# Substitutions in a nanobody against an ACT domain-containing protein

The target is an ACT domain-containing protein from the Bacteroidota/Chlorobiota group.

Target sequence: MAKTKRVTYFKTRVEDRPGALLALAQDLKSKELGLIALKGVSQGGHGEILVVAKNADKLREHWNAAGILAEEGTAFLISGTDKTGALVKSLEALKEAGVNIVAIEAVAAGEKFGTVVWVDPADIEKTAQALRVK

Starting nanobody (the binder), numbered sequentially along the chain: QVQLVESGGGLVQAGGSLRLSCAASGSTSNIFAMGWYRQAPGKQRELVAVILSEDLKFYADSVEGRSTISSDNAKNTVYLQLSSLKPEDTAVYYCNAPSYYSKRSVDFERYWGQGTQVTVSS

All structures and binding outcomes here are computed, not measured.

## F32->Y and D55->M

Q: Where does the mutant with F32->Y and D55->M land relative to its parent, the starting design?

A: Below it in predicted binding. In the binder's CDR1, Y32 keeps target H62 and A66 but trades A65 for K31. In CDR2, uncharged M55 rests on target G19, giving up the salt bridge from D55 to target R17. Either change could be responsible, and neither is kept.

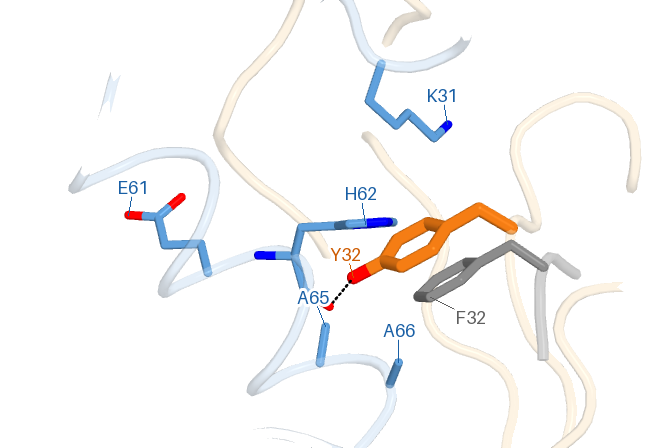
F32->Y near target K31, H62, A65 and A66, with the old side chain gray, the new one orange and target residues blue. Here and below, any dashes link polar atoms that lie close in one sampled model; only those that persist from model to model count as bonds in the text.

## L56->K

Q: If L56->K were the only difference from the parent, would predicted binding stay the same?

A: No, it falls sharply. L56 in the binder's CDR2 sits against target V14, A23 and L24, and the mutant cannot be placed reliably. This greasy patch probably cannot accommodate a charge, so leucine stays.

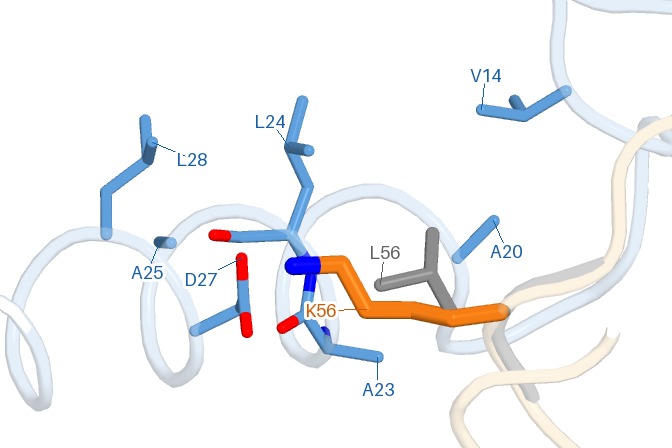
L56->K laid onto the parent's pose, near target V14, A23 and L24.

## K57->R and F58->H

Q: Are K57->R and F58->H together likely to reinforce the interaction?

A: Yes, the prediction improves, and this mutant becomes the parent. Binder R57 keeps the backbone hydrogen bond to target E15 and now also packs against it, though a positive charge remains near target R17. Binder F58 lay across target T12, R13, V14 and I68; H58 retains the I68 packing and hydrogen-bonds to the backbone of R13. A polar ring may suit this strand edge, but the two CDR2 substitutions cannot be credited separately.

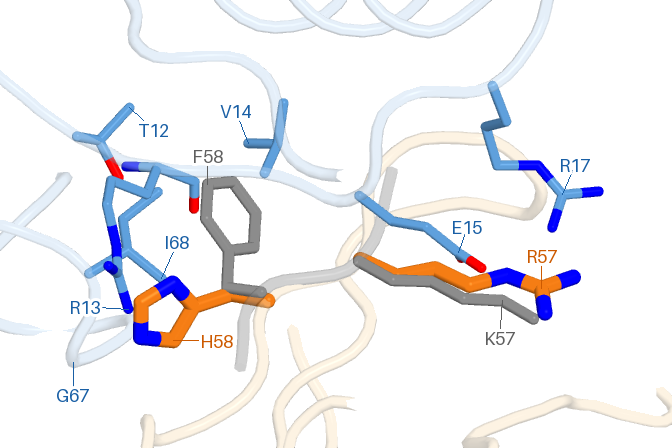
K57->R and F58->H beside target R13, E15, R17 and I68.

## F32->N

Q: What happens to binding with F32->N?

A: It is predicted to decrease. The binder's phenylalanine covers target H62, A65 and A66, whereas N32 only grazes target K31. Binder R57 also loses its backbone bond to target E15. A small amide seems a poor replacement for the ring, and F32 stays.

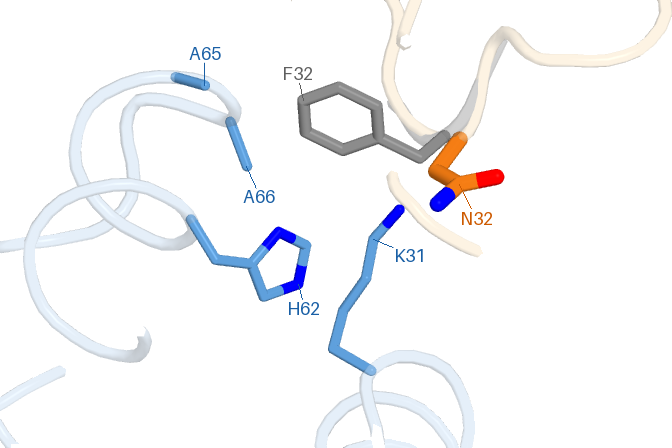
F32->N near target K31, H62, A65 and A66.

## E54->P

Q: Does E54->P improve on the parent?

A: No, predicted binding is on a par. Glutamate and proline at this CDR2 position both merely brush target R17, so there is little contact to lose. The parent is unchanged.

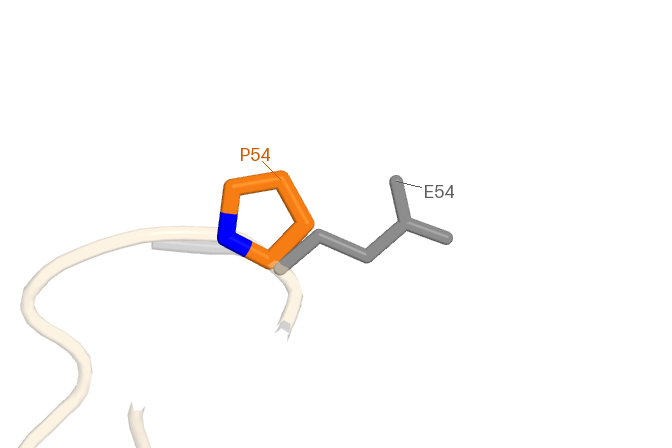
E54->P, with no target residue close enough to be drawn.

## F32->Q

Q: Does F32->Q make the binder less effective?

A: Yes, according to the prediction. Binder Q32 hydrogen-bonds to target K31 but abandons H62, A65 and A66, and the backbone bond from binder R57 to target E15 is again lost. The new bond apparently cannot make up for the ring's packing, so F32 remains.

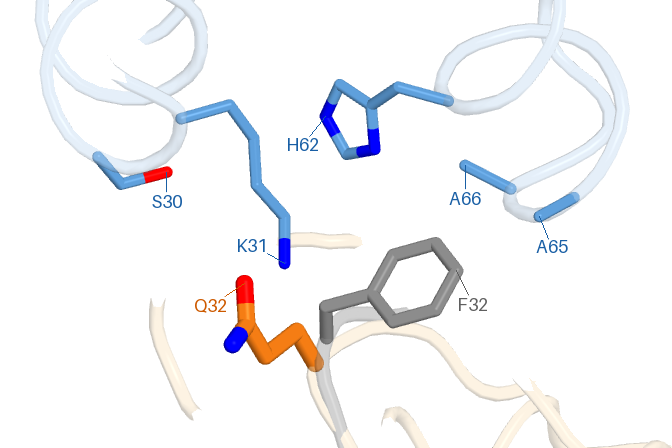
F32->Q near target K31, H62, A65 and A66.

## R57->W and Y100->M

Q: Where does the mutant with R57->W and Y100->M land relative to the parent?

A: Far below it in predicted binding. Binder W57 leaves target E15 to lean on R17, and binder D55 loses its salt bridge to that arginine. In CDR3, M100 still touches target H62 but lacks tyrosine's hydrogen bond to it and its packing on target K31. The blame cannot be divided, and both substitutions are dropped.

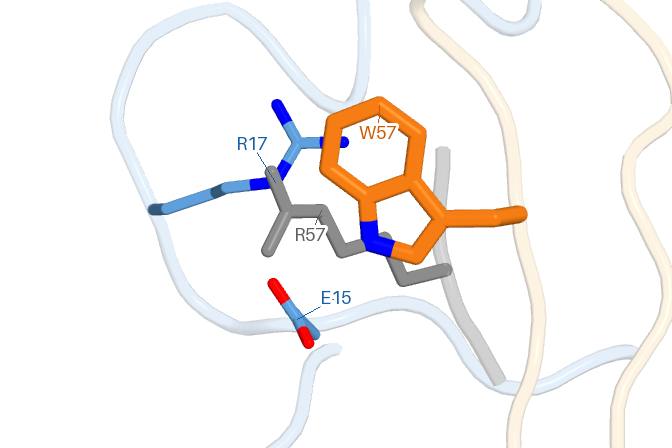
R57->W beside target E15 and R17.

## L52->K

Q: With L52->K alone, would predicted binding stay the same?

A: No, it drops steeply, and no dependable pose emerges. L52 in the binder's CDR2 touches target A66 and I68, nonpolar partners that probably cannot compensate for burying a charge. Lysine is discarded.

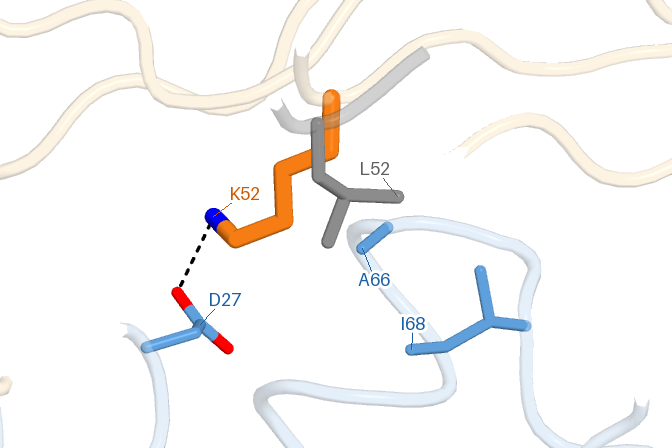
L52->K near target D27, A66 and I68.

## L52->F

Q: Is L52->F likely to reinforce the interaction?

A: Yes, predicted binding rises, making this the new parent. Binder F52 meets the same target A66 and I68, and binder V50 regains contact with I68, although binder F32 and A33 let go of A66. The broader hydrophobic side chain may fill this space better.

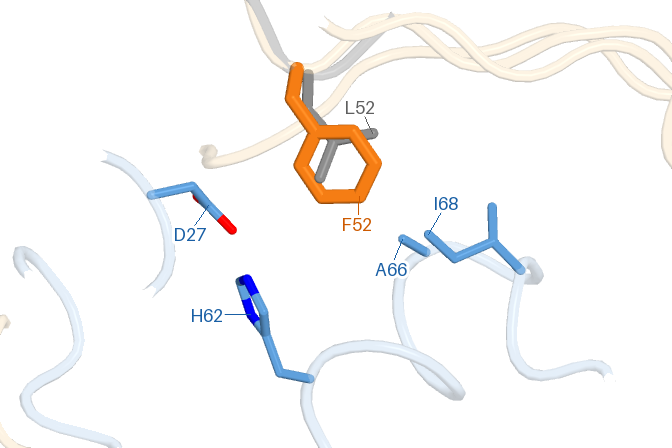
L52->F near target D27, H62, A66 and I68.

## F108->P

Q: What happens to binding with F108->P?

A: It is predicted to increase, and the substitution is carried forward. F108 in the binder's CDR3 touches target A65, while P108 touches both A65 and E61. Binder Y100 gains target K58, and binder F32 shifts from target A65 to K31. Compact, rigid proline may help the loop settle against this helix.

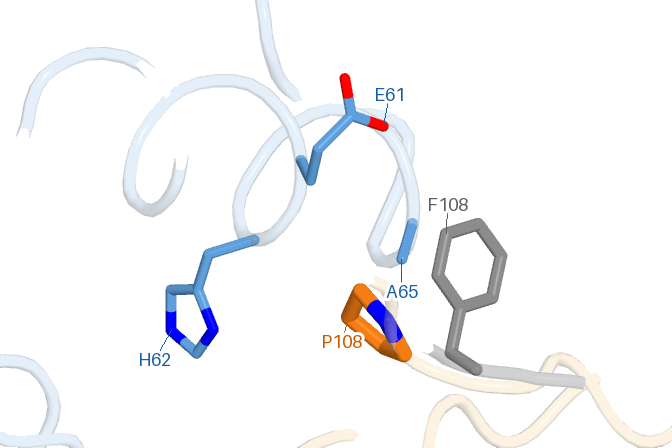
F108->P beside target E61, H62 and A65.

## F32->L

Q: Does F32->L improve on the parent?

A: No, predicted binding declines greatly. Binder F32 now lies against target K31 and H62, but L32 hardly reaches K31. Binder F52 also loses a contact with target D27, and binder Y100 loses target K58. Hydrophobicity alone seems insufficient here, and phenylalanine is retained.

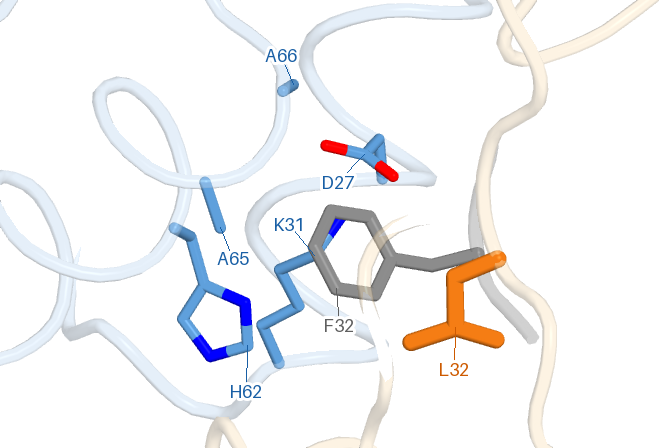
F32->L near target D27, K31 and H62.

## D107->F

Q: Does D107->F make the binder less effective?

A: Yes, much less in the prediction, so it is dropped. D107 in the binder's CDR3 sits near the like charge of target E61, yet replacing it leaves no trustworthy pose. The contacts do not explain this; the ring might crowd the helix or disturb the loop.

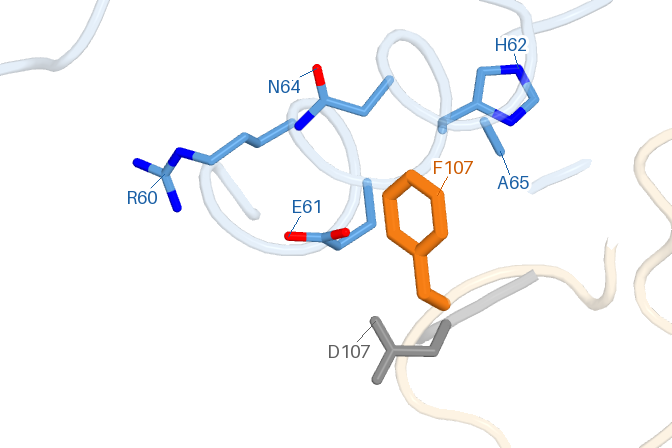
D107->F laid onto the parent's pose, near target R60, E61 and N64.

## Y100->W

Q: Where does the Y100->W mutant land relative to the parent?

A: Below it in predicted binding. Binder W100 preserves the packing on target K31, K58 and H62 but loses the hydrogen bond to H62, as methionine did. That suggests the tyrosine hydroxyl matters, and Y100 stays.

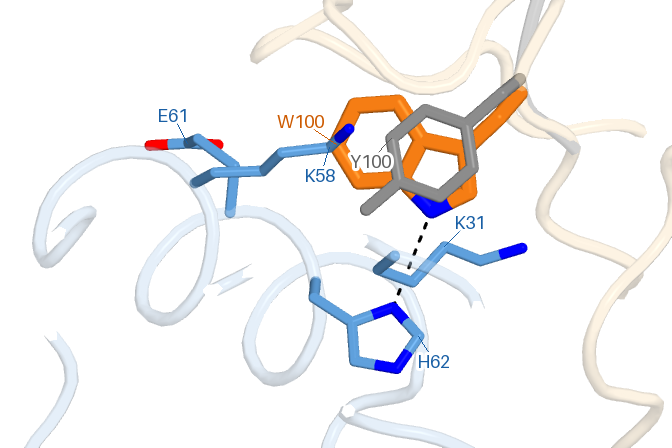
Y100->W among target K31, K58 and H62.

## F52->I

Q: With only F52->I changed, would predicted binding stay the same?

A: No, it decreases. Binder F52 spans target D27, A66 and I68, while I52 keeps only D27. Like leucine, isoleucine probably fills the site less well than the ring, which is kept.

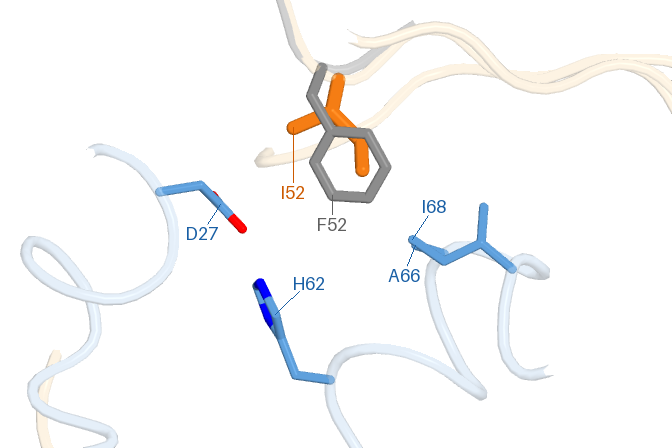
F52->I near target D27, A66 and I68.

## E54->P

Q: On the current parent, is E54->P likely to reinforce the interaction?

A: No, predicted binding is again about the same. Either binder residue just skims target R17, and E54 remains.

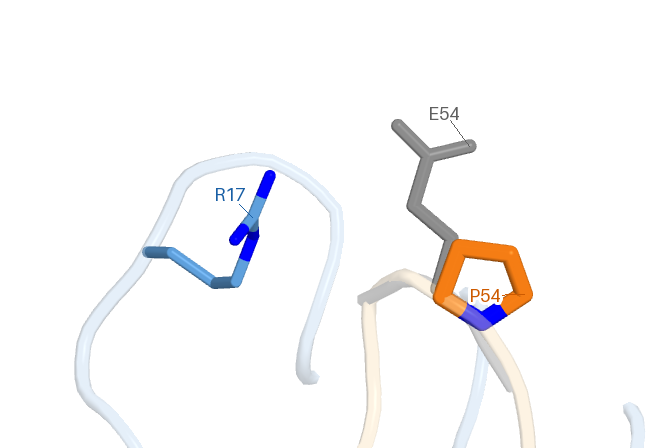
E54->P near target R17.

## E54->D

Q: What happens to binding with E54->D?

A: It is predicted to fall sharply, with no reliable placement on the target, so the parent stands. Binder E54 scarcely contacts target R17, aspartate keeps its charge, and proline is tolerated, so the contacts offer no explanation.

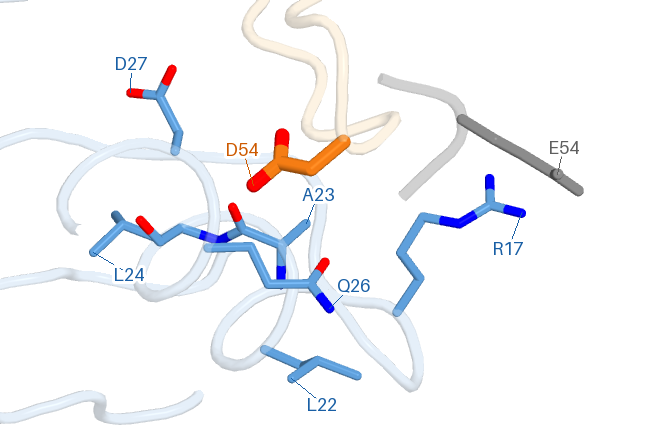
E54->D laid onto the parent's pose, near target R17, A23 and D27.

## The resulting design

The best design carries K57->R, F58->H, L52->F and F108->P. It is predicted to bind far better than the start, with a confidently modelled interface.

Final sequence: QVQLVESGGGLVQAGGSLRLSCAASGSTSNIFAMGWYRQAPGKQRELVAVIFSEDLRHYADSVEGRSTISSDNAKNTVYLQLSSLKPEDTAVYYCNAPSYYSKRSVDPERYWGQGTQVTVSS

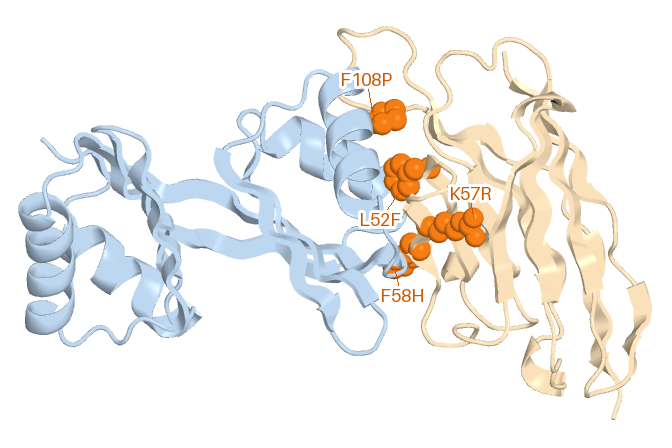
The whole final complex, with the target pale blue, the binder pale orange and side chains that differ from the start as orange spheres.

## What this target wants from a binder

The predictions favor a hydrophobic center in CDR2: binder L56 against target V14, A23 and L24, and phenylalanine at binder position 52 against target A66 and I68. Polar contacts flank it. Binder R57 and H58, favored as a pair, hydrogen-bond to the backbone of target E15 and R13, and R57 also forms a salt bridge with E15. Binder D55 and framework D61 pair with target R17 and R13, though neither is tested alone.

Around target K31 and H62, the predictions favor phenylalanine at binder position 32 and a hydrogen-bonding tyrosine at 100, with proline at 108 against target E61 and A65.

They disfavor lysine at binder positions 52 and 56, smaller or polar replacements for F32, and tryptophan at 100. Phenylalanine at 107 and aspartate at 54 also fare very poorly, a warning that a residue with little or seemingly unfavorable contact is not necessarily free to change.